The target was the terminase small subunit from Caudoviricetes.

Target sequence: MSEVERQLKALDAQLDASRVHVSLRDAVLRLQKNRDFIKVINEQFLVHECARYVHCSADPALDPASRADALAIAQAAGHLKRFLSVMVTMGNHAESQIPDIEREKDDIRSQEADD

Starting minibinder sequence: DDDEKDRRLIRLLFKRVKRRRDEAISLFIRGGLEDDEEAVKSLESLMSLIGEFEKLIESGAPVEEISDLTEEIIAAIDSLYPEFFYLR

Modelled complex:
């Protein structure tokens, strides 16, 4: 395999990886418009349950292990929210890179044709 | 002229490495990672590897060797992106 073919194959792999991130972003954006996801995840879990477990984590009537579990559950809500936000950000970034990767492929192809 | 084709490919590889370097630096800054010791170490290691790449080009290394280091640099950058997006 020539060095040119090797580099074009590497750039195709980058395009495929970028398209995976774009697909994950689009899936998250569809979930964010789904009424059941909004109700169960965005409202119930991320807001209402998170707030309740934060209160539980400071409740002196609970034993220390129960307070620690409550804090972990509340933190899981934060981690999920961050994960969803990161998937959108990574997809937006990947989408912006696709034209650059395609241009790099075109540059290499043009260099081959210029003998 | 095989030497001319090799020089053109090397210029394109250098252009690609520079674009990806600038991208990685931009993501590092936007992520506010300046106070994250592990992220700083990762970025410093990447810059050192790119410095090695520049030295190979200046020394006239064969295109195969420059291509090998290009792939190593791109793989290193790709492995940092989940870290840069998640560690904040």
């Amino acid at each position: 395999m020539s060095e040119v073919e090797r580099q074009l194959k590497a750039l195709d792999a980058q395009l495929d990886a970028s398209r995976v991130h774009v697909s994950l972003r689009d899936a998250v954006l569809r979930l964010q418009k789904n009424r059941d996801f909004i109700k169960v995840i965005n409202e119930q879990f991320l807001v209402h349950e998170c707030a309740r477990y934060v209160h539980c984590s400071a409740d002196p009537a609970l034993d220390p292990a129960s307070r620690a579990d409550a804090l972990a559950i509340a933190q899981a809500a934060g981690h999920l929210k961050r994960f969803l936000s990161v998937m959108v950000t990574m997809g937006n970034h990947a989408e912006s890179q696709i034209p650059d990767i395609e241009r790099e492929k075109d540059d290499i192809r043009s260099q081959e044709a210029d003998d | 002229d095989d030497d001319e084709k090799d020089r053109r490919l090397i210029r394109l590889l250098f252009k690609r490495v520079k674009r990806r370097r600038d991208e990685a630096i931009s993501l590092f800054i936007r992520g506010g990672l300046e106070d994250d010791e592990e992220a700083v170490k990762s970025l410093e290691s990447l810059m050192s590897l790119i410095g090695e790449f520049e030295k190979l080009i200046e020394s006239g290394a064969p295109v195969e060797e420059i291509s090998d280091l290009t792939e190593e640099i791109i793989a290193a950058i790709d492995s940092l992106y989940p870290e840069f997006f998640y560690l904040r």

No binding was measured; all structures and outcomes described here were computed predictions.

## Trial 1: position 11

The first substitution was R to E at position 11, in binder helix 1, where R11 had no steady target contact. Predicted binding after the substitution was about the same, and the starting design remained the running best. E11 also made no steady contact, although binder R8 gained a salt bridge to target D114. The charge reversal was probably tolerated because it lay outside the interface.

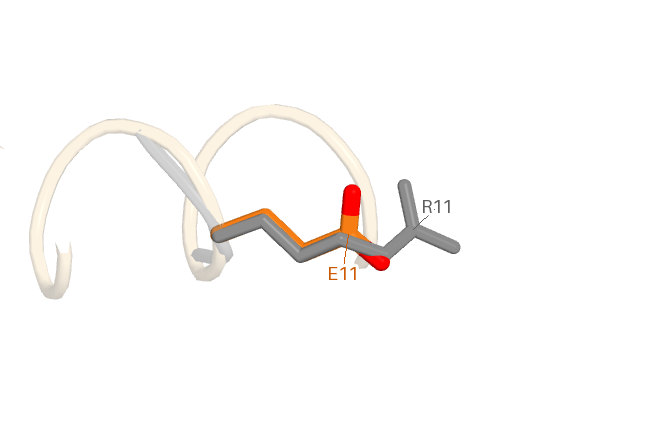
R to E at position 11, with the old side chain gray and the new one orange; target residues, blue in close-ups, are too distant to appear. Throughout, dashed lines are the polar contacts of just the one model drawn; the description keeps to bonds found in a majority of the models.

## Trial 2: position 16

Helix 1 was changed from R to N at position 16. R16 had hydrogen-bonded to target Q7 and Q14 and packed against L11 and E104. There was reason to expect much weaker binding, and the substitution was discarded. N16 touched only target E104, while binder R20 picked up a hydrogen bond to target Q14. Asparagine was probably too short to span the surface that arginine covered.

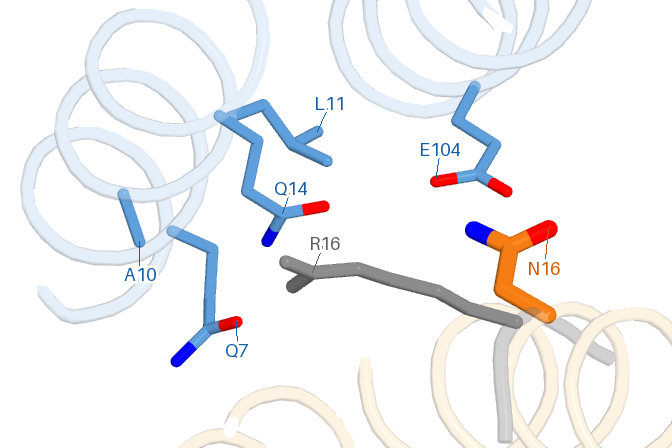
R to N at position 16, with target Q7, L11, Q14 and E104.

## Trial 3: position 67

In binder helix 3, S to P at position 67 replaced a serine that hydrogen-bonded to target E3. In the model, this left the binder far less sticky toward the target, and it was not kept. The complex could not be placed with confidence. Proline lacks both a hydroxyl and a backbone NH, so it may have removed the bond and distorted the helix.

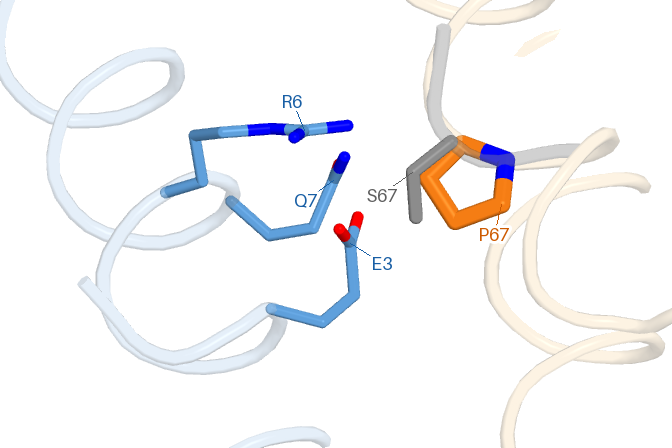
S to P at position 67, with target E3, R6 and Q7.

## Trial 4: positions 9 and 12

Helix 1 received L to M at position 9 and L to V at position 12. L9 had rested against target E3, and L12 against D107, I108 and Q111. The prediction was that the pair weakened binding, so both were dropped. M9 reached target E3 and V4, V12 retained only I108, and binder E64 moved off target E3. Reduced packing by the shorter valine was a plausible cause, but neither substitution was tested alone.

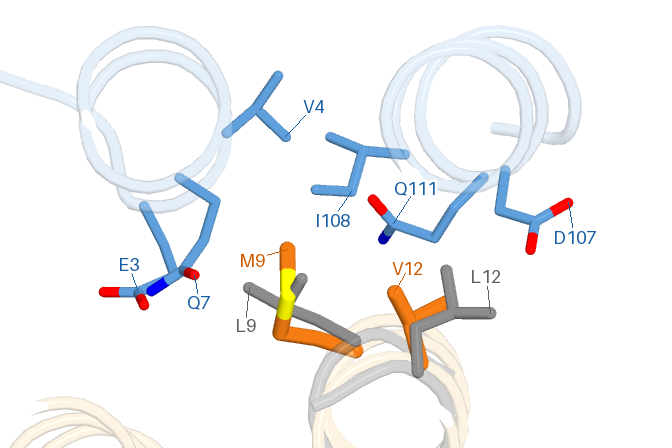
L to M at position 9 and L to V at position 12, with target E3, V4, D107, I108 and Q111.

## Trial 5: position 19

The substitution was R to N at position 19, in helix 1. R19 had formed salt bridges with target D100 and E104 and a hydrogen bond with Q97. The variant was predicted to engage the target less strongly than the running best, and was set aside. N19 made no steady contact, suggesting that this acidic patch needed a long, positive side chain. New links from binder R20 to target E104 and binder E71 to target Q7 evidently did not compensate.

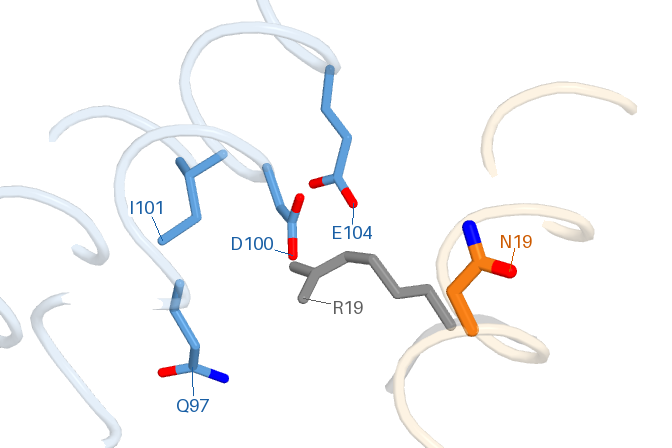
R to N at position 19, with target Q97, D100 and E104.

## Trial 6: position 71

In helix 3, E to Y at position 71 replaced a glutamate that formed a salt bridge with target R6. Once it was made, the modelled interaction was roughly preserved, and the running best stood. Y71 packed against target R6 and A10 and hydrogen-bonded to the R6 backbone. These contacts apparently offset the lost salt bridge.

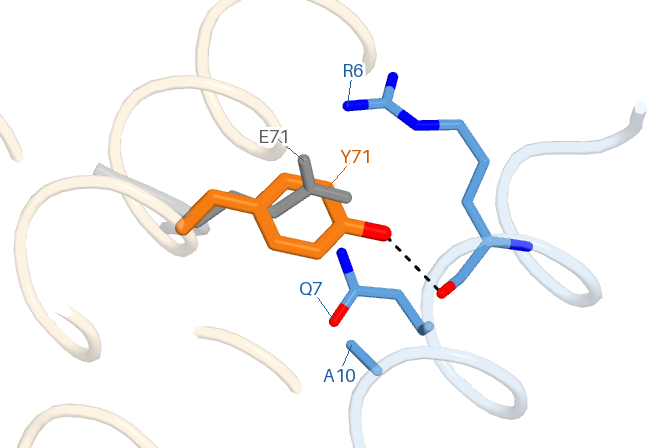
E to Y at position 71, with target R6, Q7 and A10.

## Trial 7: positions 9 and 23

This trial combined L to K at position 9 with E to S at position 23, both in helix 1. L9 had packed against target E3, while E23 had both packed against and hydrogen-bonded to target H93 and Q97. Predicted binding afterward was weaker, and neither was retained. K9 only grazed target E3 and Q111, and S23 kept the hydrogen bonds without the packing. Binder L13 and R16 also lost contact with target Q7. Looser packing along the helix may have been responsible, though the substitutions' separate effects were unresolved.

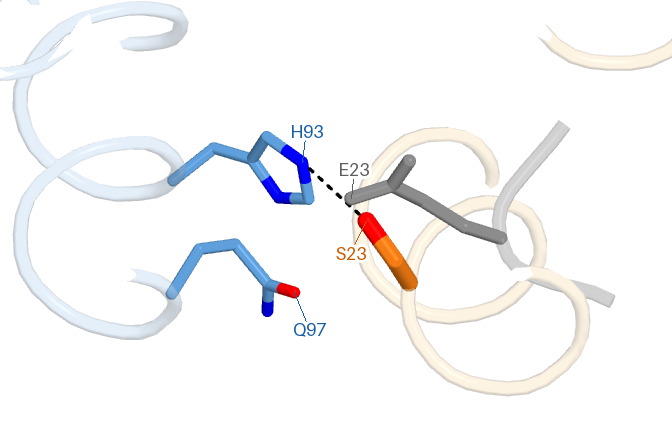
E to S at position 23, with target H93 and Q97.

## Trial 8: position 71

The substitution E to F at position 71 removed the glutamate paired with target R6. There was reason to expect stronger binding, and this variant became the running best. F71 packed against target R6, Q7 and A10, although binder R16 lost its hydrogen bond to target Q7. A nonpolar side chain seemed to suit the alanine and the aliphatic stems of its neighbors. Tyrosine may have gained less because its hydroxyl is costly to shield from water.

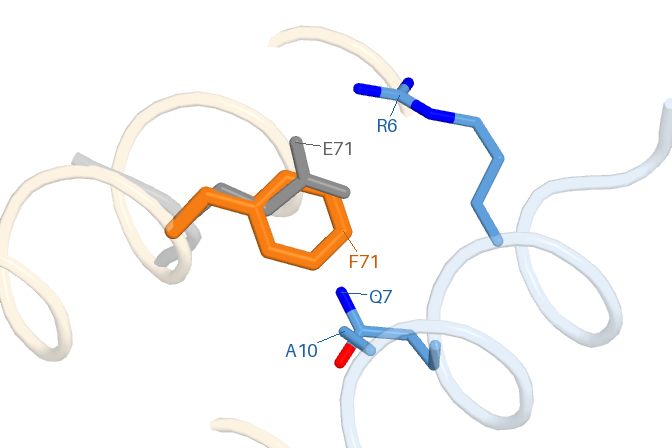
E to F at position 71, with target R6, Q7 and A10.

## Trial 9: position 23

Helix 1 was changed from E to I at position 23, where glutamate had packed against and hydrogen-bonded to target H93 and Q97. The modelled binder became less sticky toward the target, and the change was rejected. I23 scarcely reached either residue, and gains by binder K5, R16 and R20 did not make up for it. Taken with the serine variant, this suggested that the site favored both length and a polar tip.

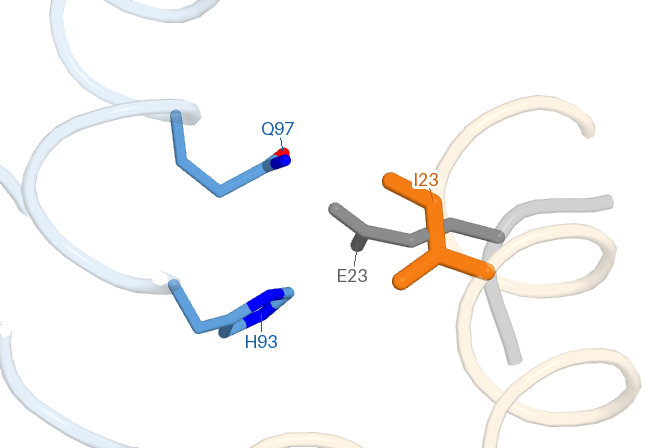
E to I at position 23, with target H93 and Q97.

## Trial 10: positions 19 and 87

R to Q at position 19 was paired with L to Y at position 87, near the end of helix 3. R19 had engaged target Q97, D100 and E104, whereas L87 only brushed R82. The calculation indicated greatly weakened binding, and both were discarded. No reliable arrangement of the complex emerged. Loss of the R19 salt bridges was a likely contributor, but this trial could not separate the two changes.

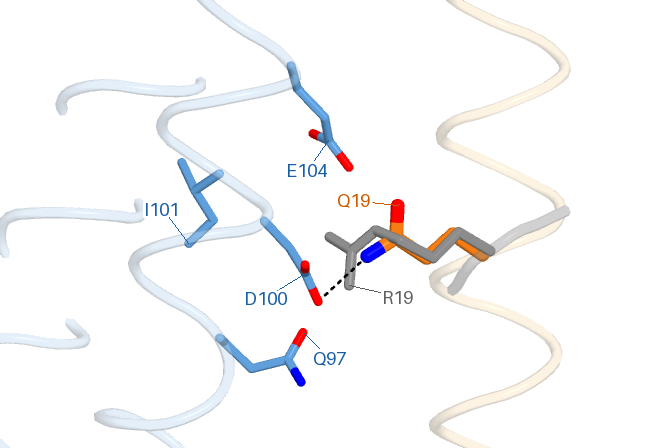
R to Q at position 19, with target Q97, D100 and E104.

## Trial 11: positions 64 and 74

Helix 3 received E to K at position 64 and I to M at position 74. E64 had packed against the like-charged target E3, and I74 had made only glancing contact with Q14. The variant was predicted to engage the target more strongly than the running best, and replaced it. K64 still packed against target E3, though near the positive R6, and M74 had no steady contact. Binder R19 and S67 gained packing, while binder E23 lost its hydrogen bond to target Q97. Relief of repulsion at position 64 may have helped, but binder D68 now lay near target E3, and neither substitution was isolated.

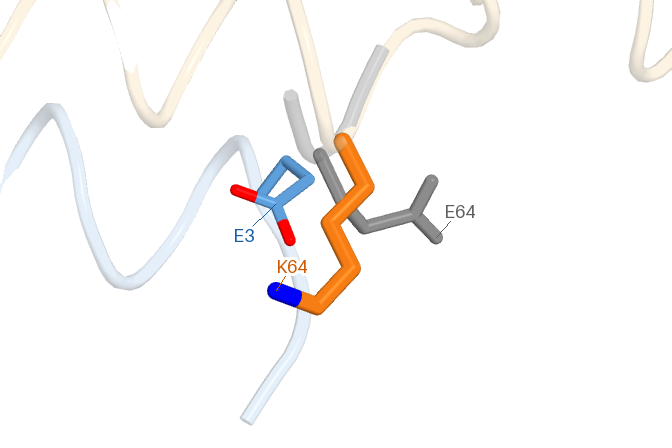
E to K at position 64, with target E3.

## Trial 12: position 67

The substitution was S to Q at position 67. In the running best, S67 packed against target E3 and hydrogen-bonded to E3 and Q7. With glutamine in place, the predicted interaction was severely undermined, and serine was kept. The model found no trustworthy binding position. Because glutamine is polar and suits helices, crowding was a likely explanation.

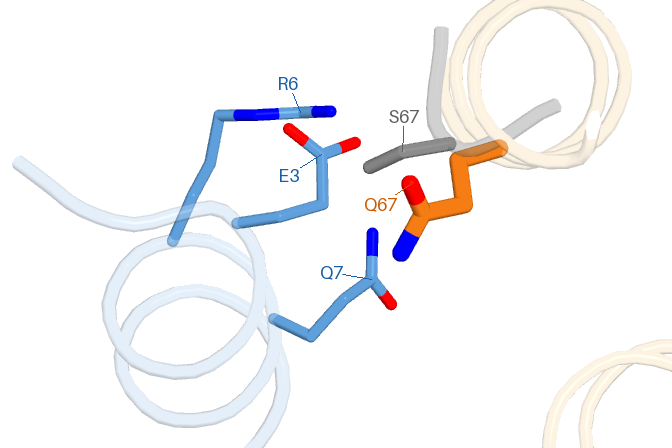
S to Q at position 67, with target E3, R6 and Q7.

## Trial 13: position 19

R to Q at position 19 was made alone, replacing the arginine that bonded to target Q97, D100 and E104. Computed binding after the substitution was much weaker, and it was not adopted. Q19 barely reached target D100 and E104, and binder E23 lost its hold on target H93 while regaining a hydrogen bond to Q97. As with asparagine, the missing charge was the likely cause, although the contacts did not clearly explain why glutamine cost more.

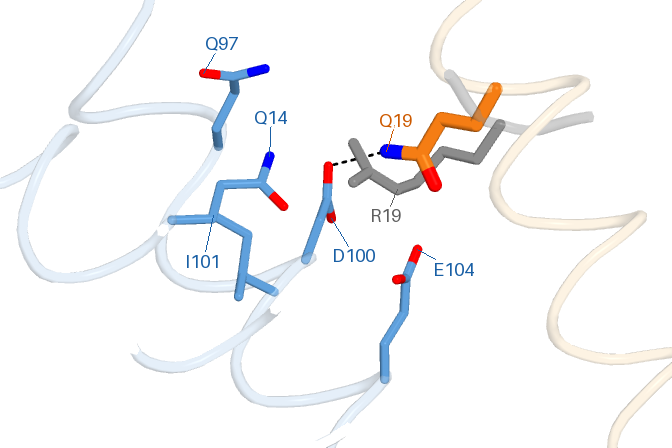
R to Q at position 19, with target Q97, D100 and E104.

## Trial 14: positions 12 and 86

This trial combined L to R at position 12 with Y to L at position 86, in helix 3. L12 had packed against target D107, I108 and Q111; Y86 had packed against V86 and made a backbone hydrogen bond to R82. Far weaker binding was expected from the model, and the pair was dropped. The binder's placement was too uncertain to assign contacts. Either a charge beside target I108 or loss of the ring beside target V86 could have been responsible.

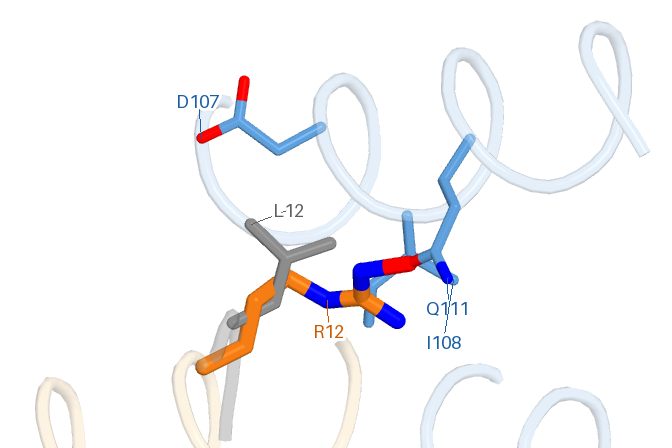
L to R at position 12, with target D107, I108 and Q111.

## Trial 15: position 85

In helix 3, F to S at position 85 replaced a ring that lay against target T89, M90 and H93. The substitution rendered the binder far less sticky in the prediction, and was discarded. S85 touched only target M90. A small, polar side chain probably left this largely nonpolar patch uncovered.

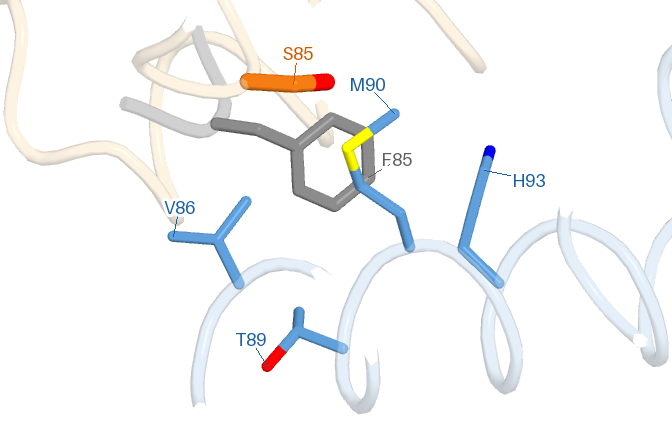
F to S at position 85, with target T89, M90 and H93.

## Trial 16: position 70

Helix 3 was changed from T to L at position 70, where threonine had only grazed target Q7. The prediction was that this sharply weakened binding, so threonine stayed. No dependable model of the complex was obtained. The slight original contact did not explain so large an effect; leucine may have crowded the interface or the binder's own helices.

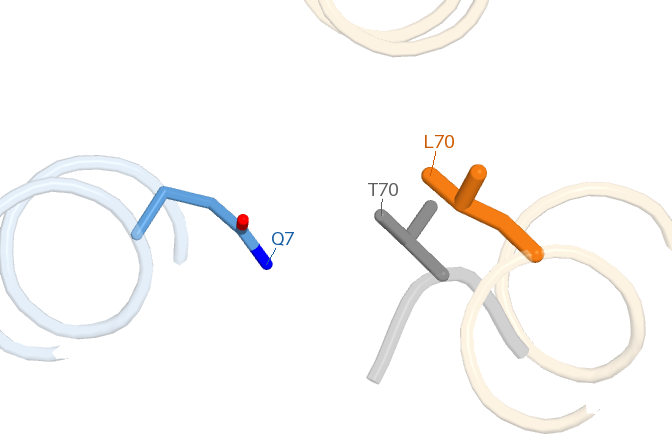
T to L at position 70, with target Q7.

## Trial 17: position 71

F to L at position 71 replaced the ring that packed against target R6, Q7 and A10. The variant engaged the target more strongly in the model than the running best did, and was carried forward. L71 packed only against target Q7, to which binder S67 gained a backbone hydrogen bond, while binder K15 lost its salt bridge to target D107. The contacts alone did not explain the gain, but a smaller nonpolar residue may have let helix 3 settle closer.

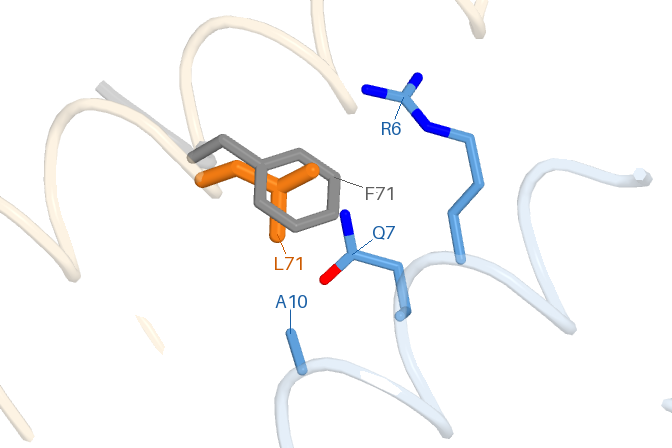
F to L at position 71, with target R6, Q7 and A10.

## Trial 18: position 63

The substitution was V to I at position 63, in helix 3, where valine lightly touched target E3. Once it was made, the predicted interaction stayed about as in the running best, which was retained. I63 packed against target E3, and binder R8 gained a hydrogen bond to the backbone of target Q111. Extra nonpolar contact with a charged residue at the interface edge was apparently worth little.

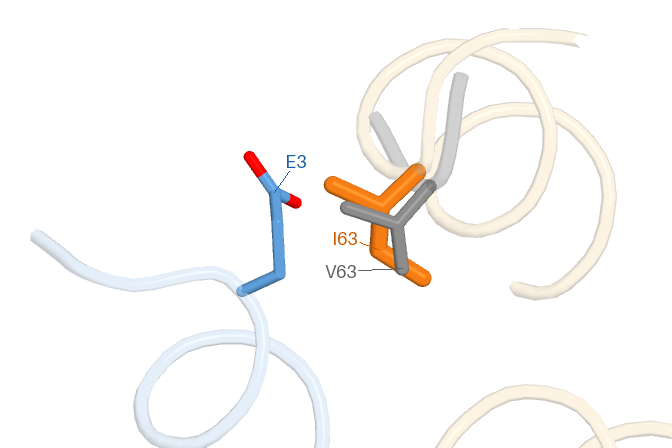
V to I at position 63, with target E3.

## Trial 19: positions 19 and 86

R to K at position 19 was combined with Y to W at position 86. R19 had bonded to target Q97, D100 and E104, and Y86 had packed against F83 and V86. Predicted binding after these substitutions was weaker, and neither was kept. W86 preserved the packing and added a backbone hydrogen bond to target R82. K19 held only target D100, and binder E23 lost its contacts with target H93 and Q97. Lysine probably could not match arginine's broad, branched tip, although a cost from tryptophan was not excluded.

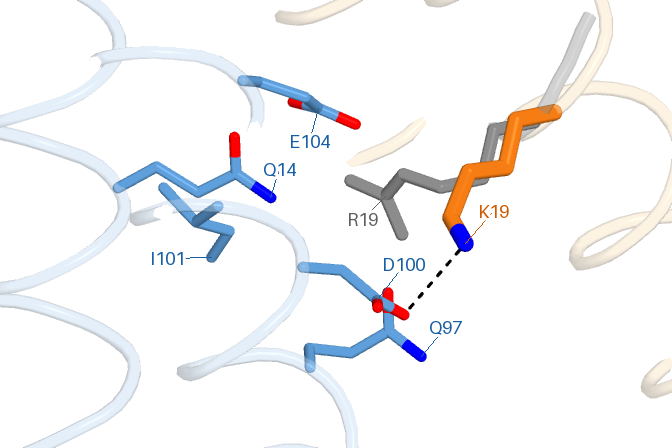
R to K at position 19, with target Q97, D100 and E104.

## Final design and target preferences

The best design came from trial 17 and carried E to K at position 64, E to L at position 71 and I to M at position 74. It was predicted to bind far more strongly than the starting design, with a confidently modelled interface.

Final sequence: DDDEKDRRLIRLLFKRVKRRRDEAISLFIRGGLEDDEEAVKSLESLMSLIGEFEKLIESGAPVKEISDLTLEIMAAIDSLYPEFFYLR

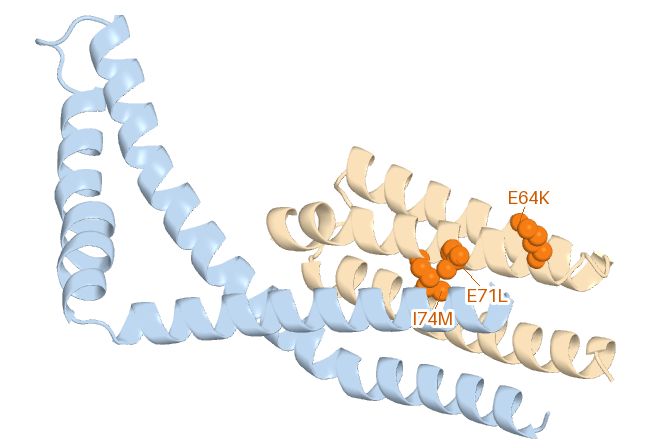
The final complex, with the target pale blue, the binder pale orange and side chains that differ from the start as orange spheres.

On binder helix 1, the predictions favored arginine at position 16, spanning target L11, Q14 and E104, and at position 19, facing the acidic D100 and E104. They also favored a long, polar glutamate at position 23 against target H93 and Q97. Leucines at positions 9 and 12 covered the region around target V4 and I108, although these were varied only in pairs.

On helix 3, the predictions favored small, polar residues at positions 67 and 70 and a nonpolar one at position 71, preferably leucine, all near target Q7. Phenylalanine at position 85 suited target T89, M90 and H93. Support was less direct for tyrosine at position 86, against target F83 and V86, and for lysine rather than glutamate at position 64, beside target E3. The changes to avoid, by these predictions, were shortening or neutralizing the arginines at positions 16 and 19, placing a nonpolar residue at 23, introducing proline at 67 or bulk at 67 or 70, and replacing the ring at 85 with a small polar side chain.